# Design review: a nanobody against a Virgibacillus exonuclease domain-containing protein

Target sequence: MFVSIDFETANEKRSSPCAVGIVIANETDIIDEYYSLIHPLAEFRSMNINIHGITPKQVEDAPTFAELWPKLYQYLSRM

Starting nanobody (VHH): EVQLVESGGGLVQAGGSLRLSCAASGFSISNYHATWYRQAPGKEREWVAAITYRGDPEYADSVKGRFTISRDNSKNTVYLQMNSLKPEDTAVYYCNVRSVRRYRLGDIYWGQGTQVTVSS

A model of the two together, with the target as the first chain:
């Protein structure tokens, strides 16, 4: 069993997450998937939008990482 | 079958207009954000215009004031109205949709692209 966690960022700084994806799998199957948009509280660069397609308005109503973290921690700790 | 199909490309004179369509079948776009991209030969893909599932548009600086993105959920289609076209707008235009809800791999769909050629 393994967990894969990937972030997308609004700009070059690691402190600007705008999405998170989590995959939980064993050797043969995907067991669960989680994805959320994140409000990065940061400016978006066109280069980043070119890569992932996430824009400022698309995250306007999304939780910040600080708001999301307790839910992510709770989700991951049940593994 | 799930499909996302772009249409409306073609050859047009500089200063002219085209309207691109991105029609979805096999799923409803009502809960998806949509983004138009373009890619010219030898260049990196770049975003052009985006629209939220609620209908709020956003534009890249290079097209702001000239292009208008819209959606019609009853027709399951996203549109890109391109006015005041320039030779530098020449590219293959791609439509992409991304789900706003809880996600799985594959909740992002791409079309095959439609060619736009703007002659001077």
């Amino acid at each position: 069993m393994f967990v894969s966690i990937d972030f997308e960022t609004a700009n070059e700084k690691r402190s600007s997450p705008c999405a998170v994806g989590i995959v939980i799998a064993n050797e043969t199957d995907i067991i669960d998937e989680y994805y959320s948009l994140i409000h990065p509280l940061a400016e978006f660069r066109s280069m980043n939008i070119n890569i992932h397609g996430i824009t400022p308005k698309q995250v306007e109503d999304a939780p910040t990482f600080a708001e999301l973290w307790p839910k992510l921690y709770q989700y991951l700790s049940r593994m | 079958e799930v499909q996302l199909v772009e249409s409306g490309g073609g050859l047009v004179q500089a200063g002219g207009s085209l309207r691109l369509s991105c029609a979805a079948s096999g799923f409803s776009i009502s809960n998806y954000h949509a983004t138009w991209y373009r890619q010219a030969p030898g260049k990196e893909r770049e975003w052009v215009a985006a629209i939220t599932y609620r209908g709020d548009p956003e534009y890249a600086d290079s097209v702001k004031g000239r292009f208008t993105i819209s959606r019609d959920n009853s027709k399951n289609t996203v549109y890109l109205q391109m006015n005041s076209l320039k030779p530098e707008d020449t590219a293959v235009y791609y439509c992409n949709v991304r789900s706003v809800r809880r996600y799985r791999l594959g909740d992002i769909y791409w079309g095959q692209g439609t060619q736009v050629t703007v002659s001077s």

The site combined a strand region around target Glu33 and Tyr35 with a stretch of helix and loop from Ile49 to Gln58. The binder's CDR3 reached the strand, while CDR1, CDR2 and framework residues Tyr37 and Trp47 met the other stretch.

All structures and outcomes here were computed, not measured. Each candidate was made from the baseline, the best design at that point. Numbering is sequential along each chain and follows no antibody scheme.

## 1. p.His33Asp, p.Thr52Val and p.Glu58Trp

Binder His33 (CDR1) rested against target Gln58, and Thr52 (CDR2) against target Lys57 and Gln58. Binder Glu58 (CDR2) hydrogen-bonded to target Thr55 and the Lys57 backbone. After these substitutions, the binder was predicted to bind far more loosely. No reliable pose emerged, so lost polar contacts were only a plausible cause.

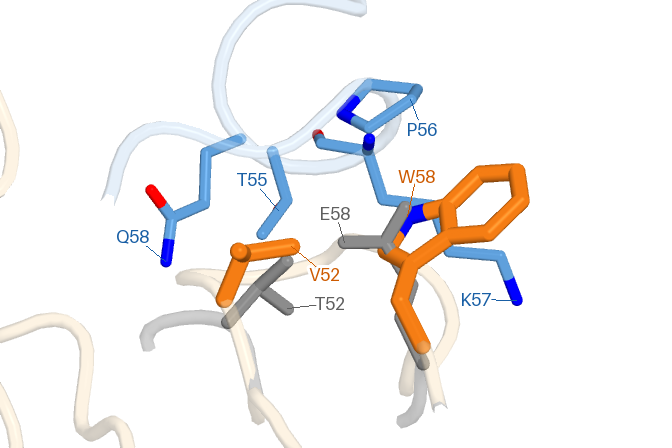
Binder p.Glu58Trp and p.Thr52Val, overlaid on the baseline pose near target Thr55 to Gln58, with old side chains gray, new ones orange and target residues blue. The close-ups each come from a single predicted structure, whose polar contacts are dashed; the text counts only contacts that most of the models share.

## 2. p.Thr52Leu and p.Arg102Met

Binder Thr52 lay against target Lys57 and Gln58, while Arg102 (CDR3) grazed target Tyr34. For this variant, predicted affinity fell relative to the baseline. The binder could not be placed with confidence, and neither substitution could be singled out.

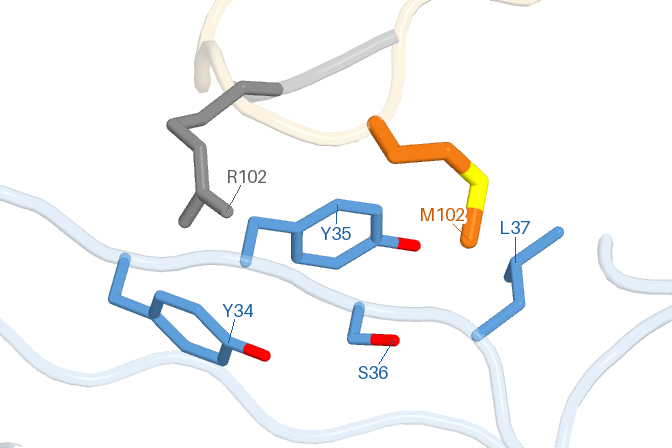
Binder p.Arg102Met beside target Tyr34 to Leu37.

## 3. p.Ile51Leu and p.Glu58Asp

In CDR2, Ile51 only brushed target Gln58, whereas Glu58 bonded to target Thr55 and Lys57. When the pair was modeled, the complex was destabilized. Its geometry was uncertain, but the shorter aspartate may have fallen short of glutamate's partners despite having the same charge.

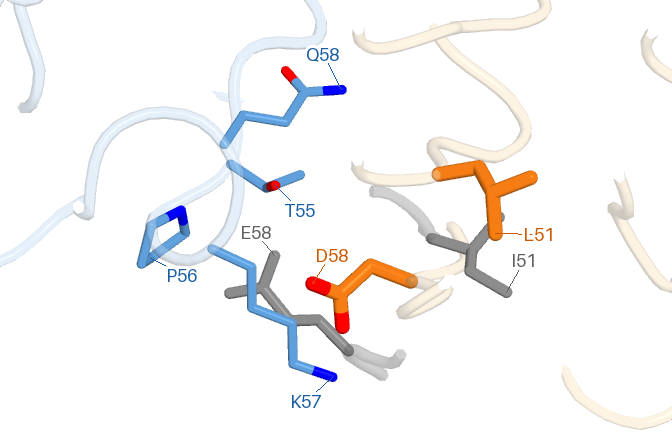
Binder p.Glu58Asp and p.Ile51Leu near target Thr55 to Gln58.

## 4. p.Ala34Ser, p.Tyr103Gln and p.Leu105Arg

Binder Ala34 (CDR1) grazed target Gln58. In CDR3, Tyr103 skimmed target Glu33, Tyr35 and Ser36, and Leu105 leaned on target Glu33. The predicted effect on binding was favorable, and this candidate became the baseline.

Binder Ser34 hydrogen-bonded through its backbone to target Gln58, while binder Gln103 and Arg105 touched the strand only lightly. The new bond may have helped, as may a positive charge near target Glu33, but their contributions were not separated.

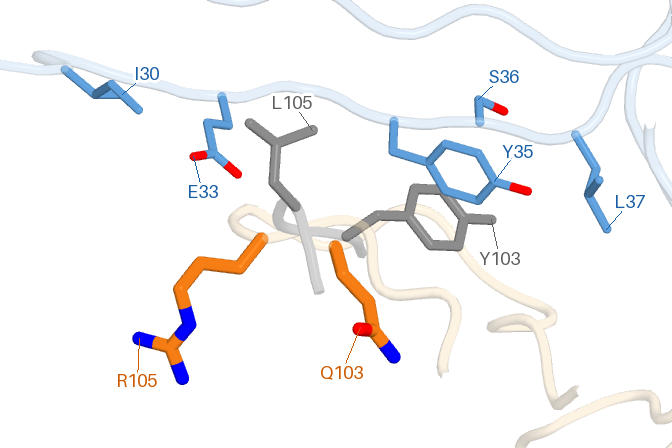
Binder p.Tyr103Gln and p.Leu105Arg beside target Glu33, Tyr35 and Ser36.

## 5. p.Arg102Ser

Binder Arg102 now lay against target Tyr34 and Ser36, close to the like charge of target Lys71. After p.Arg102Ser, the binder was predicted to bind tighter, and the substitution was carried forward.

Serine kept the contact with target Tyr34 and hydrogen-bonded to target Ser36 and the Tyr35 backbone. These bonds, along with relief of charge repulsion, probably explained the gain.

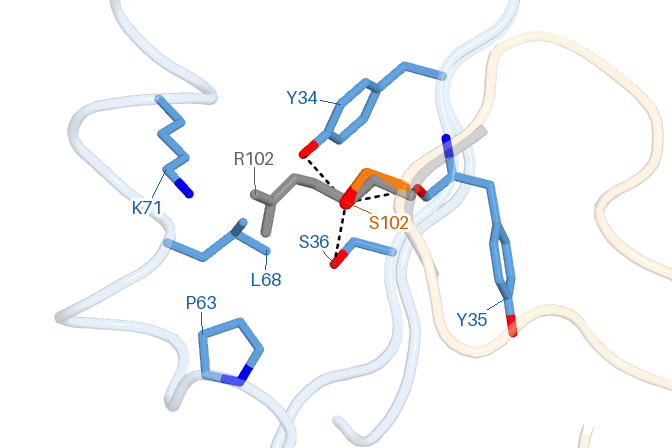
Binder p.Arg102Ser with target Tyr34, Tyr35, Ser36 and Lys71.

## 6. p.Ser34Leu

Binder Ser34 made a backbone hydrogen bond to target Gln58. For the leucine variant, computed affinity dropped below the baseline's. Leucine only grazed that glutamine, and contacts from binder Ala50 to target Thr55 and binder Asp107 to target Tyr35 disappeared. The extra bulk may have shifted how the binder sat.

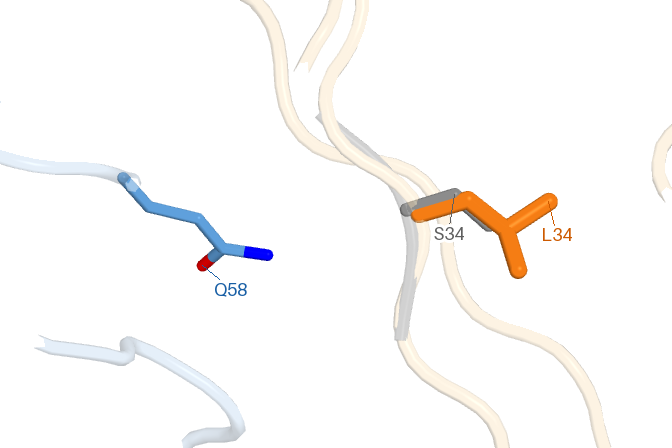
Binder p.Ser34Leu beside target Gln58.

## 7. p.Ser102Arg and p.Arg104Asn

In CDR3, Ser102 hydrogen-bonded to target Tyr35 and Ser36, and Arg104 formed a salt bridge with target Asp32. When both substitutions were modeled, the complex was destabilized.

Binder Arg102 rested on target Ser36 and Pro63 without serine's bonds, and binder Asn104 merely brushed target Tyr34. Losing either the hydrogen bonds or the salt bridge could have been responsible.

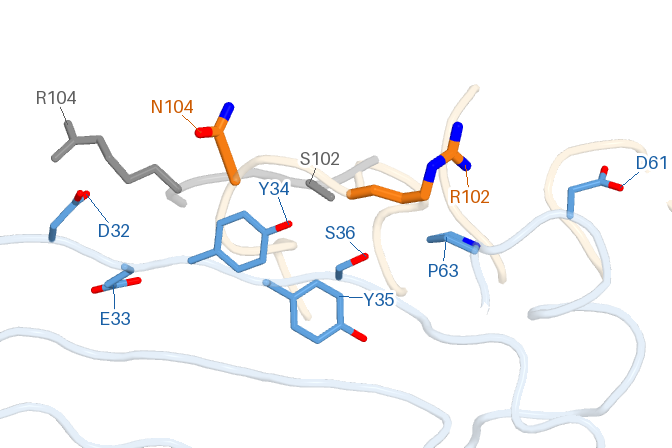
Binder p.Ser102Arg and p.Arg104Asn near target Asp32 to Ser36 and Pro63.

## 8. p.Ala50Gln and p.Arg104Ile

Binder Ala50 (CDR2) sat against target Thr55, and binder Arg104 paired with target Asp32. The computed effect on binding was strongly unfavorable. There was no dependable pose to inspect. Glutamine may have crowded a space suited to alanine, and isoleucine could not supply a salt bridge.

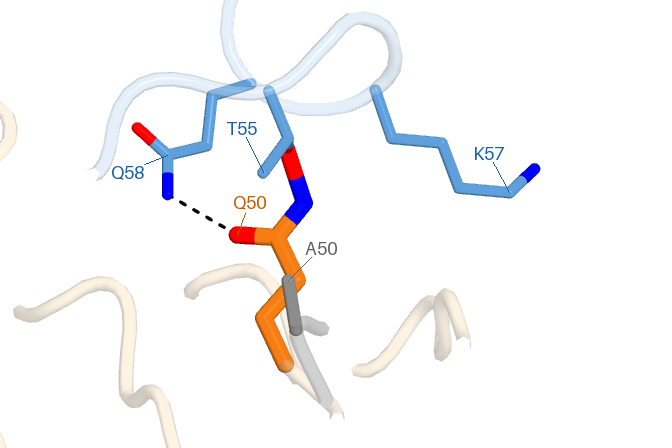
Binder p.Ala50Gln near target Thr55, Lys57 and Gln58.

## 9. p.Asp56Ser, p.Ser102Arg and p.Arg104Asn

Binder Asp56 (CDR2) skimmed target Lys57, Ser102 bonded to target Tyr35 and Ser36, and Arg104 paired with target Asp32. After these substitutions, the binder was expected to bind more loosely.

Binder Ser56 remained peripheral, Arg102 met target Pro63, and Asn104 bonded backbone to backbone with target Tyr34. That bond apparently did not offset the lost CDR3 interactions, which included binder Asp107 against target Tyr35.

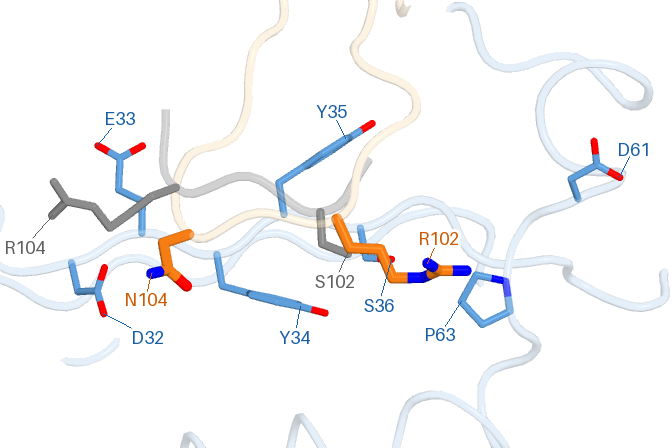
Binder p.Ser102Arg and p.Arg104Asn with target Asp32, Tyr34, Ser36 and Pro63.

## 10. p.Asp56Ser

Binder Asp56 made only glancing contact with target Lys57. For this variant, predicted affinity stayed about level, and the baseline was kept. Serine touched the lysine just as lightly, suggesting that the negative charge contributed little and that the loss in candidate 9 came from CDR3.

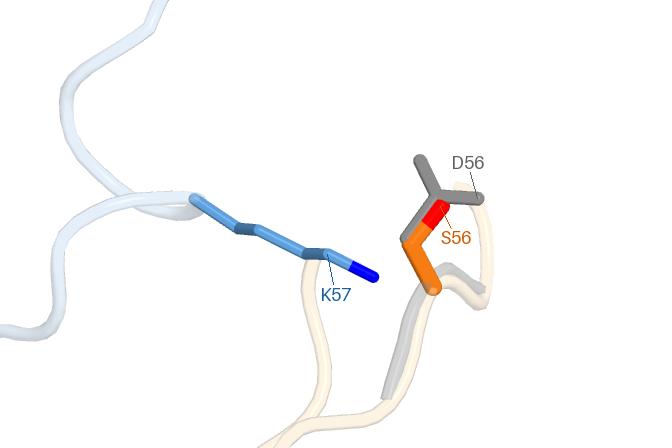
Binder p.Asp56Ser beside target Lys57.

## 11. p.His33Leu, p.Glu58Trp and p.Val100Ile

Binder His33 lay against target Gln58 and bonded to its backbone. Binder Glu58 bonded to target Thr55 and Lys57, and Val100 (CDR3) grazed target Leu37. When the set was modeled, the complex was greatly destabilized.

No trustworthy pose resulted. Replacing hydrogen-bonding side chains with hydrophobic ones at binder positions 33 and 58 seemed a likelier cause than the conservative change at 100.

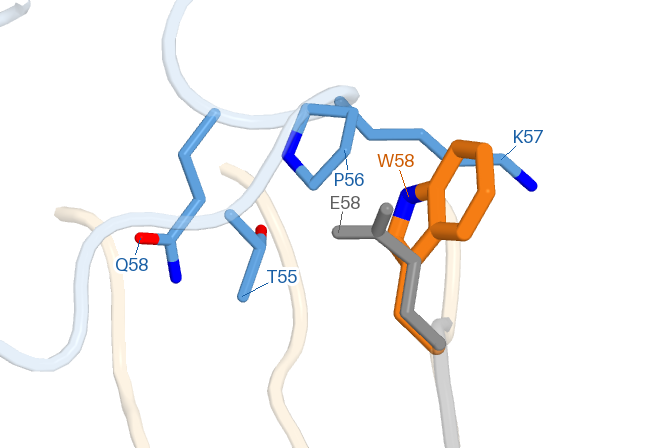
Binder p.Glu58Trp, overlaid on the baseline pose near target Thr55 to Gln58.

## 12. p.Asn96Asp and p.Ser102Arg

Binder Asn96 (CDR3) lightly touched target His52, while binder Ser102 bonded to target Tyr35 and Ser36. The predicted effect on binding was favorable, and both substitutions entered the baseline.

Binder Asp96 still only brushed target His52, and Arg102 again rested on target Tyr34 and Ser36. Binder Arg98 gained hydrogen bonds to target Gln58 and the Gly53 backbone, although it and binder Asp107 stopped packing against target Tyr35.

With Arg102 restored, this design differed from candidate 4 only by Asp96, which therefore earned the credit. Its charge may have helped orient binder Arg98.

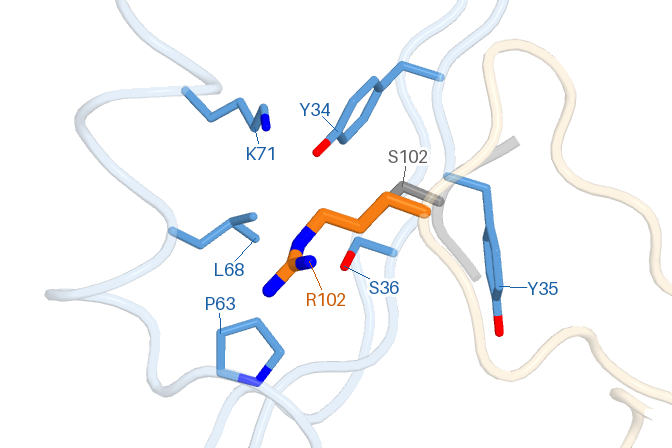
Binder p.Ser102Arg with target Tyr34, Tyr35, Ser36 and Lys71.

## 13. p.Asp56Ser, p.Arg104Asn and p.Gly106Arg

Binder Asp56 grazed target Lys57. In CDR3, Arg104 paired with target Asp32, and Gly106 skimmed target Glu33. After these substitutions, the binder was predicted to bind much as before, so the baseline stood.

Binder Ser56 stayed marginal, while Asn104 and Arg106 bonded through their backbones to target Glu33. Either the salt bridge mattered little or the new contacts compensated for its loss.

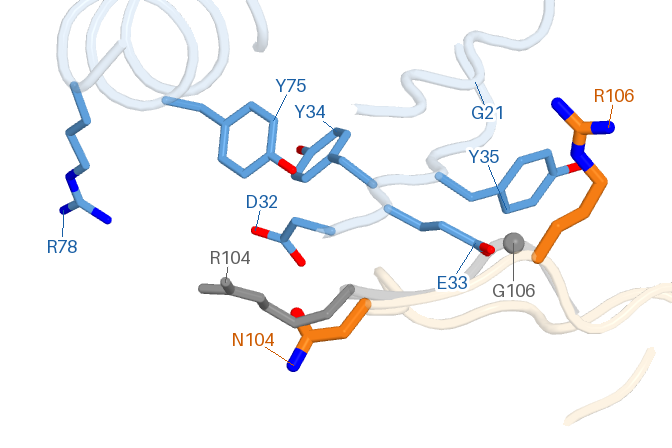
Binder p.Arg104Asn and p.Gly106Arg near target Asp32 to Tyr35.

## 14. p.Asp56Gln, p.Glu58Tyr and p.Ile108Met

Binder Asp56 brushed target Lys57, Glu58 bonded to target Thr55 and Lys57, and Ile108 (CDR3) lay against target Tyr35. For this variant, predicted affinity fell steeply. The binder's placement was unresolved, though an aromatic ring was plausibly a poor replacement for the carboxylate of Glu58.

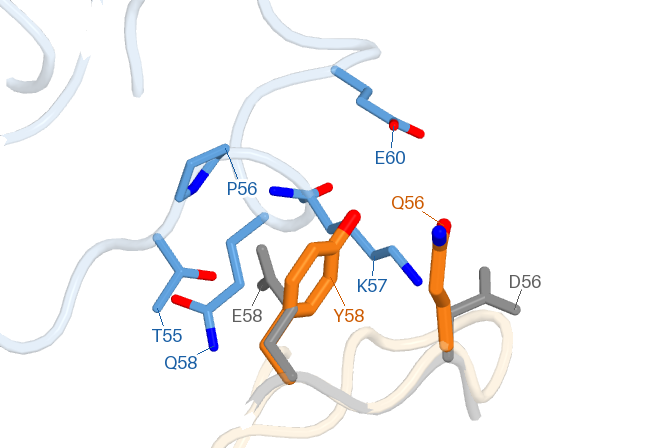
Binder p.Glu58Tyr and p.Asp56Gln, overlaid on the baseline pose near target Thr55 to Gln58 and Glu60.

## 15. p.Ser34Asp and p.Thr35Ile

In CDR1, Ser34 bonded to target Gln58, and Thr35 to target Gln58 and the Gly53 backbone. When the pair was modeled, the complex was severely destabilized.

Binder Asp34 had no stable target contact, and Ile35 touched target Gly53 without hydrogen bonding. Binder Tyr37 traded contacts with target His52 and Gly53 for packing against Asn50, and binder Ala50 left target Thr55. The added charge, the missing threonine hydroxyl or both probably disturbed this polar network.

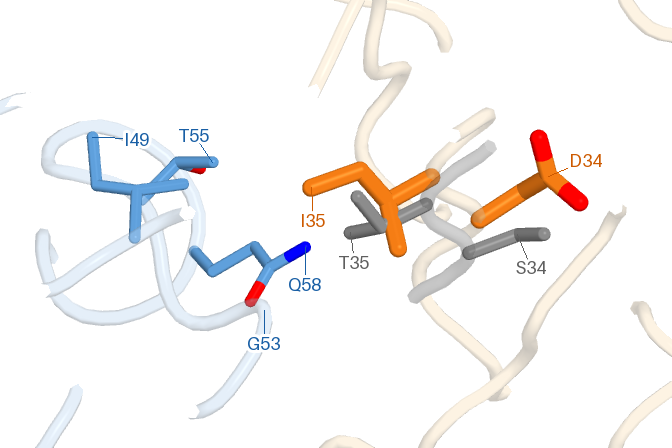
Binder p.Thr35Ile and p.Ser34Asp with target Ile49, Gly53, Thr55 and Gln58.

## 16. p.His33Asp, p.Glu58Asp and p.Ser99Thr

Binder His33 bonded to the target Gln58 backbone, and Glu58 to target Thr55 and Lys57. Binder Ser99 (CDR3) skimmed target Tyr35 and Leu37. The computed effect on binding was strongly unfavorable. Without a credible pose, the idea that both aspartates failed to preserve those bonds remained an inference.

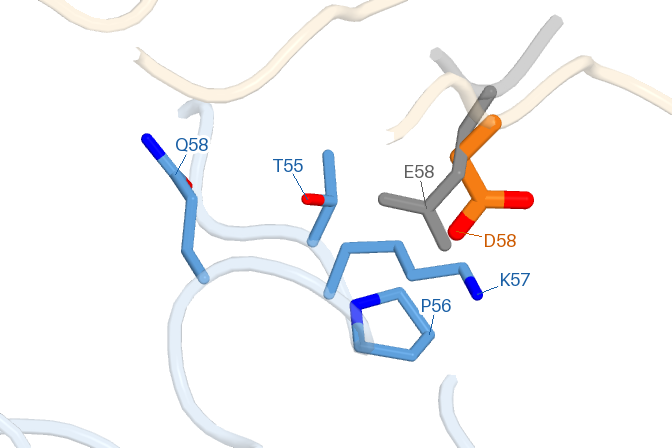
Binder p.Glu58Asp beside target Thr55 to Gln58.

## 17. p.His33Asn, p.Glu58Asp and p.Asp96Asn

Binder His33 and Glu58 bonded to the target's Thr55 to Gln58 segment, and binder Asp96 grazed target His52. After these substitutions, the binder was predicted to bind much more loosely. Contacts could not be assigned reliably. Giving up Asp96 may have compounded the cost of smaller side chains at 33 and 58.

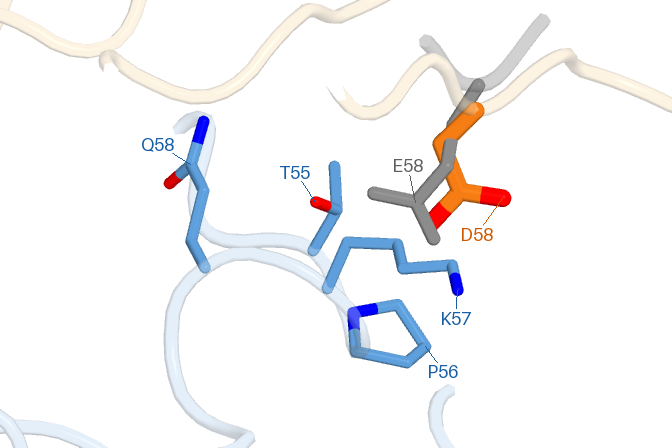
Binder p.Glu58Asp with target Thr55, Pro56, Lys57 and Gln58.

## 18. p.Ser34Phe

Binder Ser34 hydrogen-bonded through its backbone to target Gln58. For the phenylalanine variant, computed affinity fell relative to the baseline. The bond survived, so the contacts did not explain the decline. As with leucine, bulk may have been poorly accommodated.

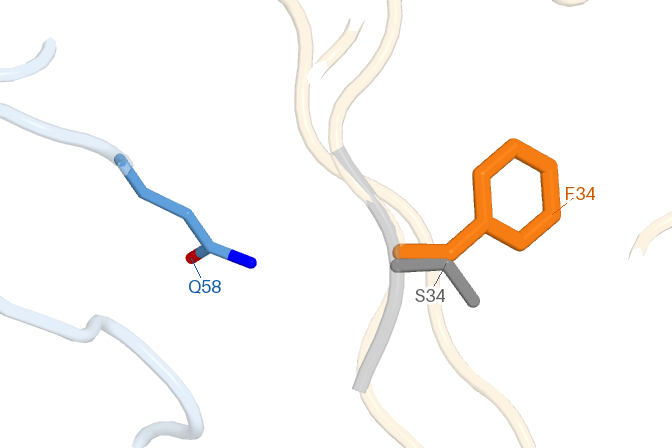
Binder p.Ser34Phe beside target Gln58.

## 19. p.Glu58Asp, p.Gly106Trp and p.Ile108Pro

Binder Glu58 bonded to target Thr55 and Lys57, Gly106 brushed target Glu33, and Ile108 rested on target Tyr35. When these substitutions were modeled, the complex was destabilized.

Binder Asp58 still touched target Lys57 but lacked glutamate's hydrogen bonds, consistent with insufficient reach. Binder Trp106 made only slight contact and Pro108 had no lasting contact, so CDR3 may have shared in the loss.

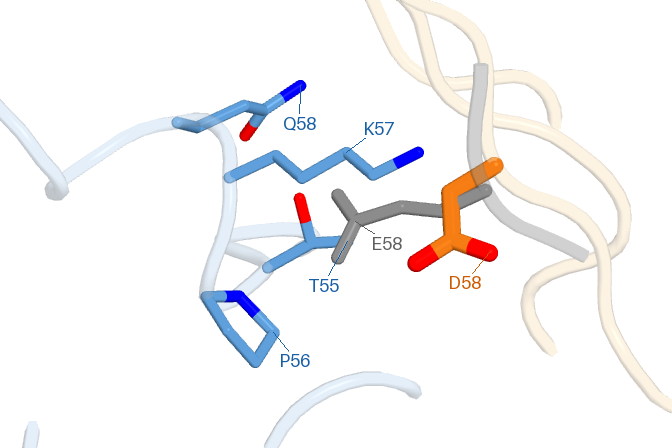
Binder p.Glu58Asp near target Thr55 to Gln58.

## The best design and what the predictions favored

Candidate 12 was the best overall, with far better predicted binding than the start and a moderately confident modeled interface. It carried p.Ala34Ser, p.Asn96Asp, p.Tyr103Gln and p.Leu105Arg.

Its sequence: EVQLVESGGGLVQAGGSLRLSCAASGFSISNYHSTWYRQAPGKEREWVAAITYRGDPEYADSVKGRFTISRDNSKNTVYLQMNSLKPEDTAVYYCDVRSVRRQRRGDIYWGQGTQVTVSS

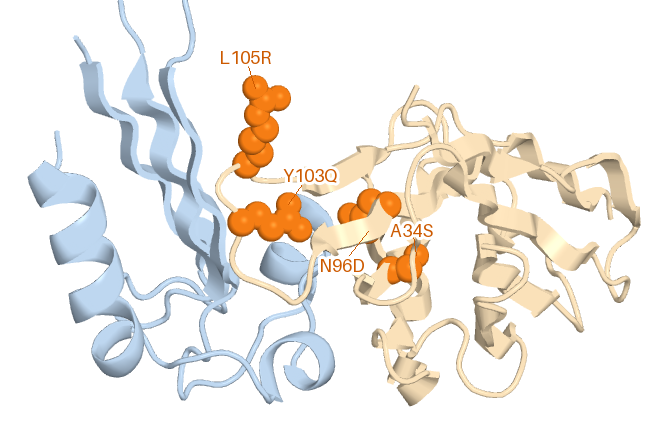
The whole final complex, with the target pale blue, the binder pale orange and side chains that differ from the start as orange spheres.

The predictions favored a polar network around target Gly53 to Gln58, supplied by binder His33, Thr35, Glu58 and Arg98. They also favored a small, uncharged residue at binder position 34 and aspartate at 96, despite its slight direct contact. Binder Tyr37, Trp47, Ala50 and Thr52 provided the surrounding packing, and binder Arg54 paired with target Asp61, although none was tested alone.

Along the target strand, the predictions allowed more variety. Binder Gln103 bonded backbone to backbone with target Tyr35, against which the hydrophobic Ile108 also rested, and binder Arg104 and Arg105 met the acidic target Asp32 and Glu33. Serine outperformed arginine at binder position 102 in a direct comparison, but was never combined with Asp96.

The predictions disfavored bulk at binder position 34 and every candidate that replaced His33, Thr35, Ala50, Thr52, Glu58 or Ile108. Those replacements always came with other substitutions, so their individual costs remained uncertain. The most consistent warning was against shortening binder Glu58 or exchanging it for an aromatic residue.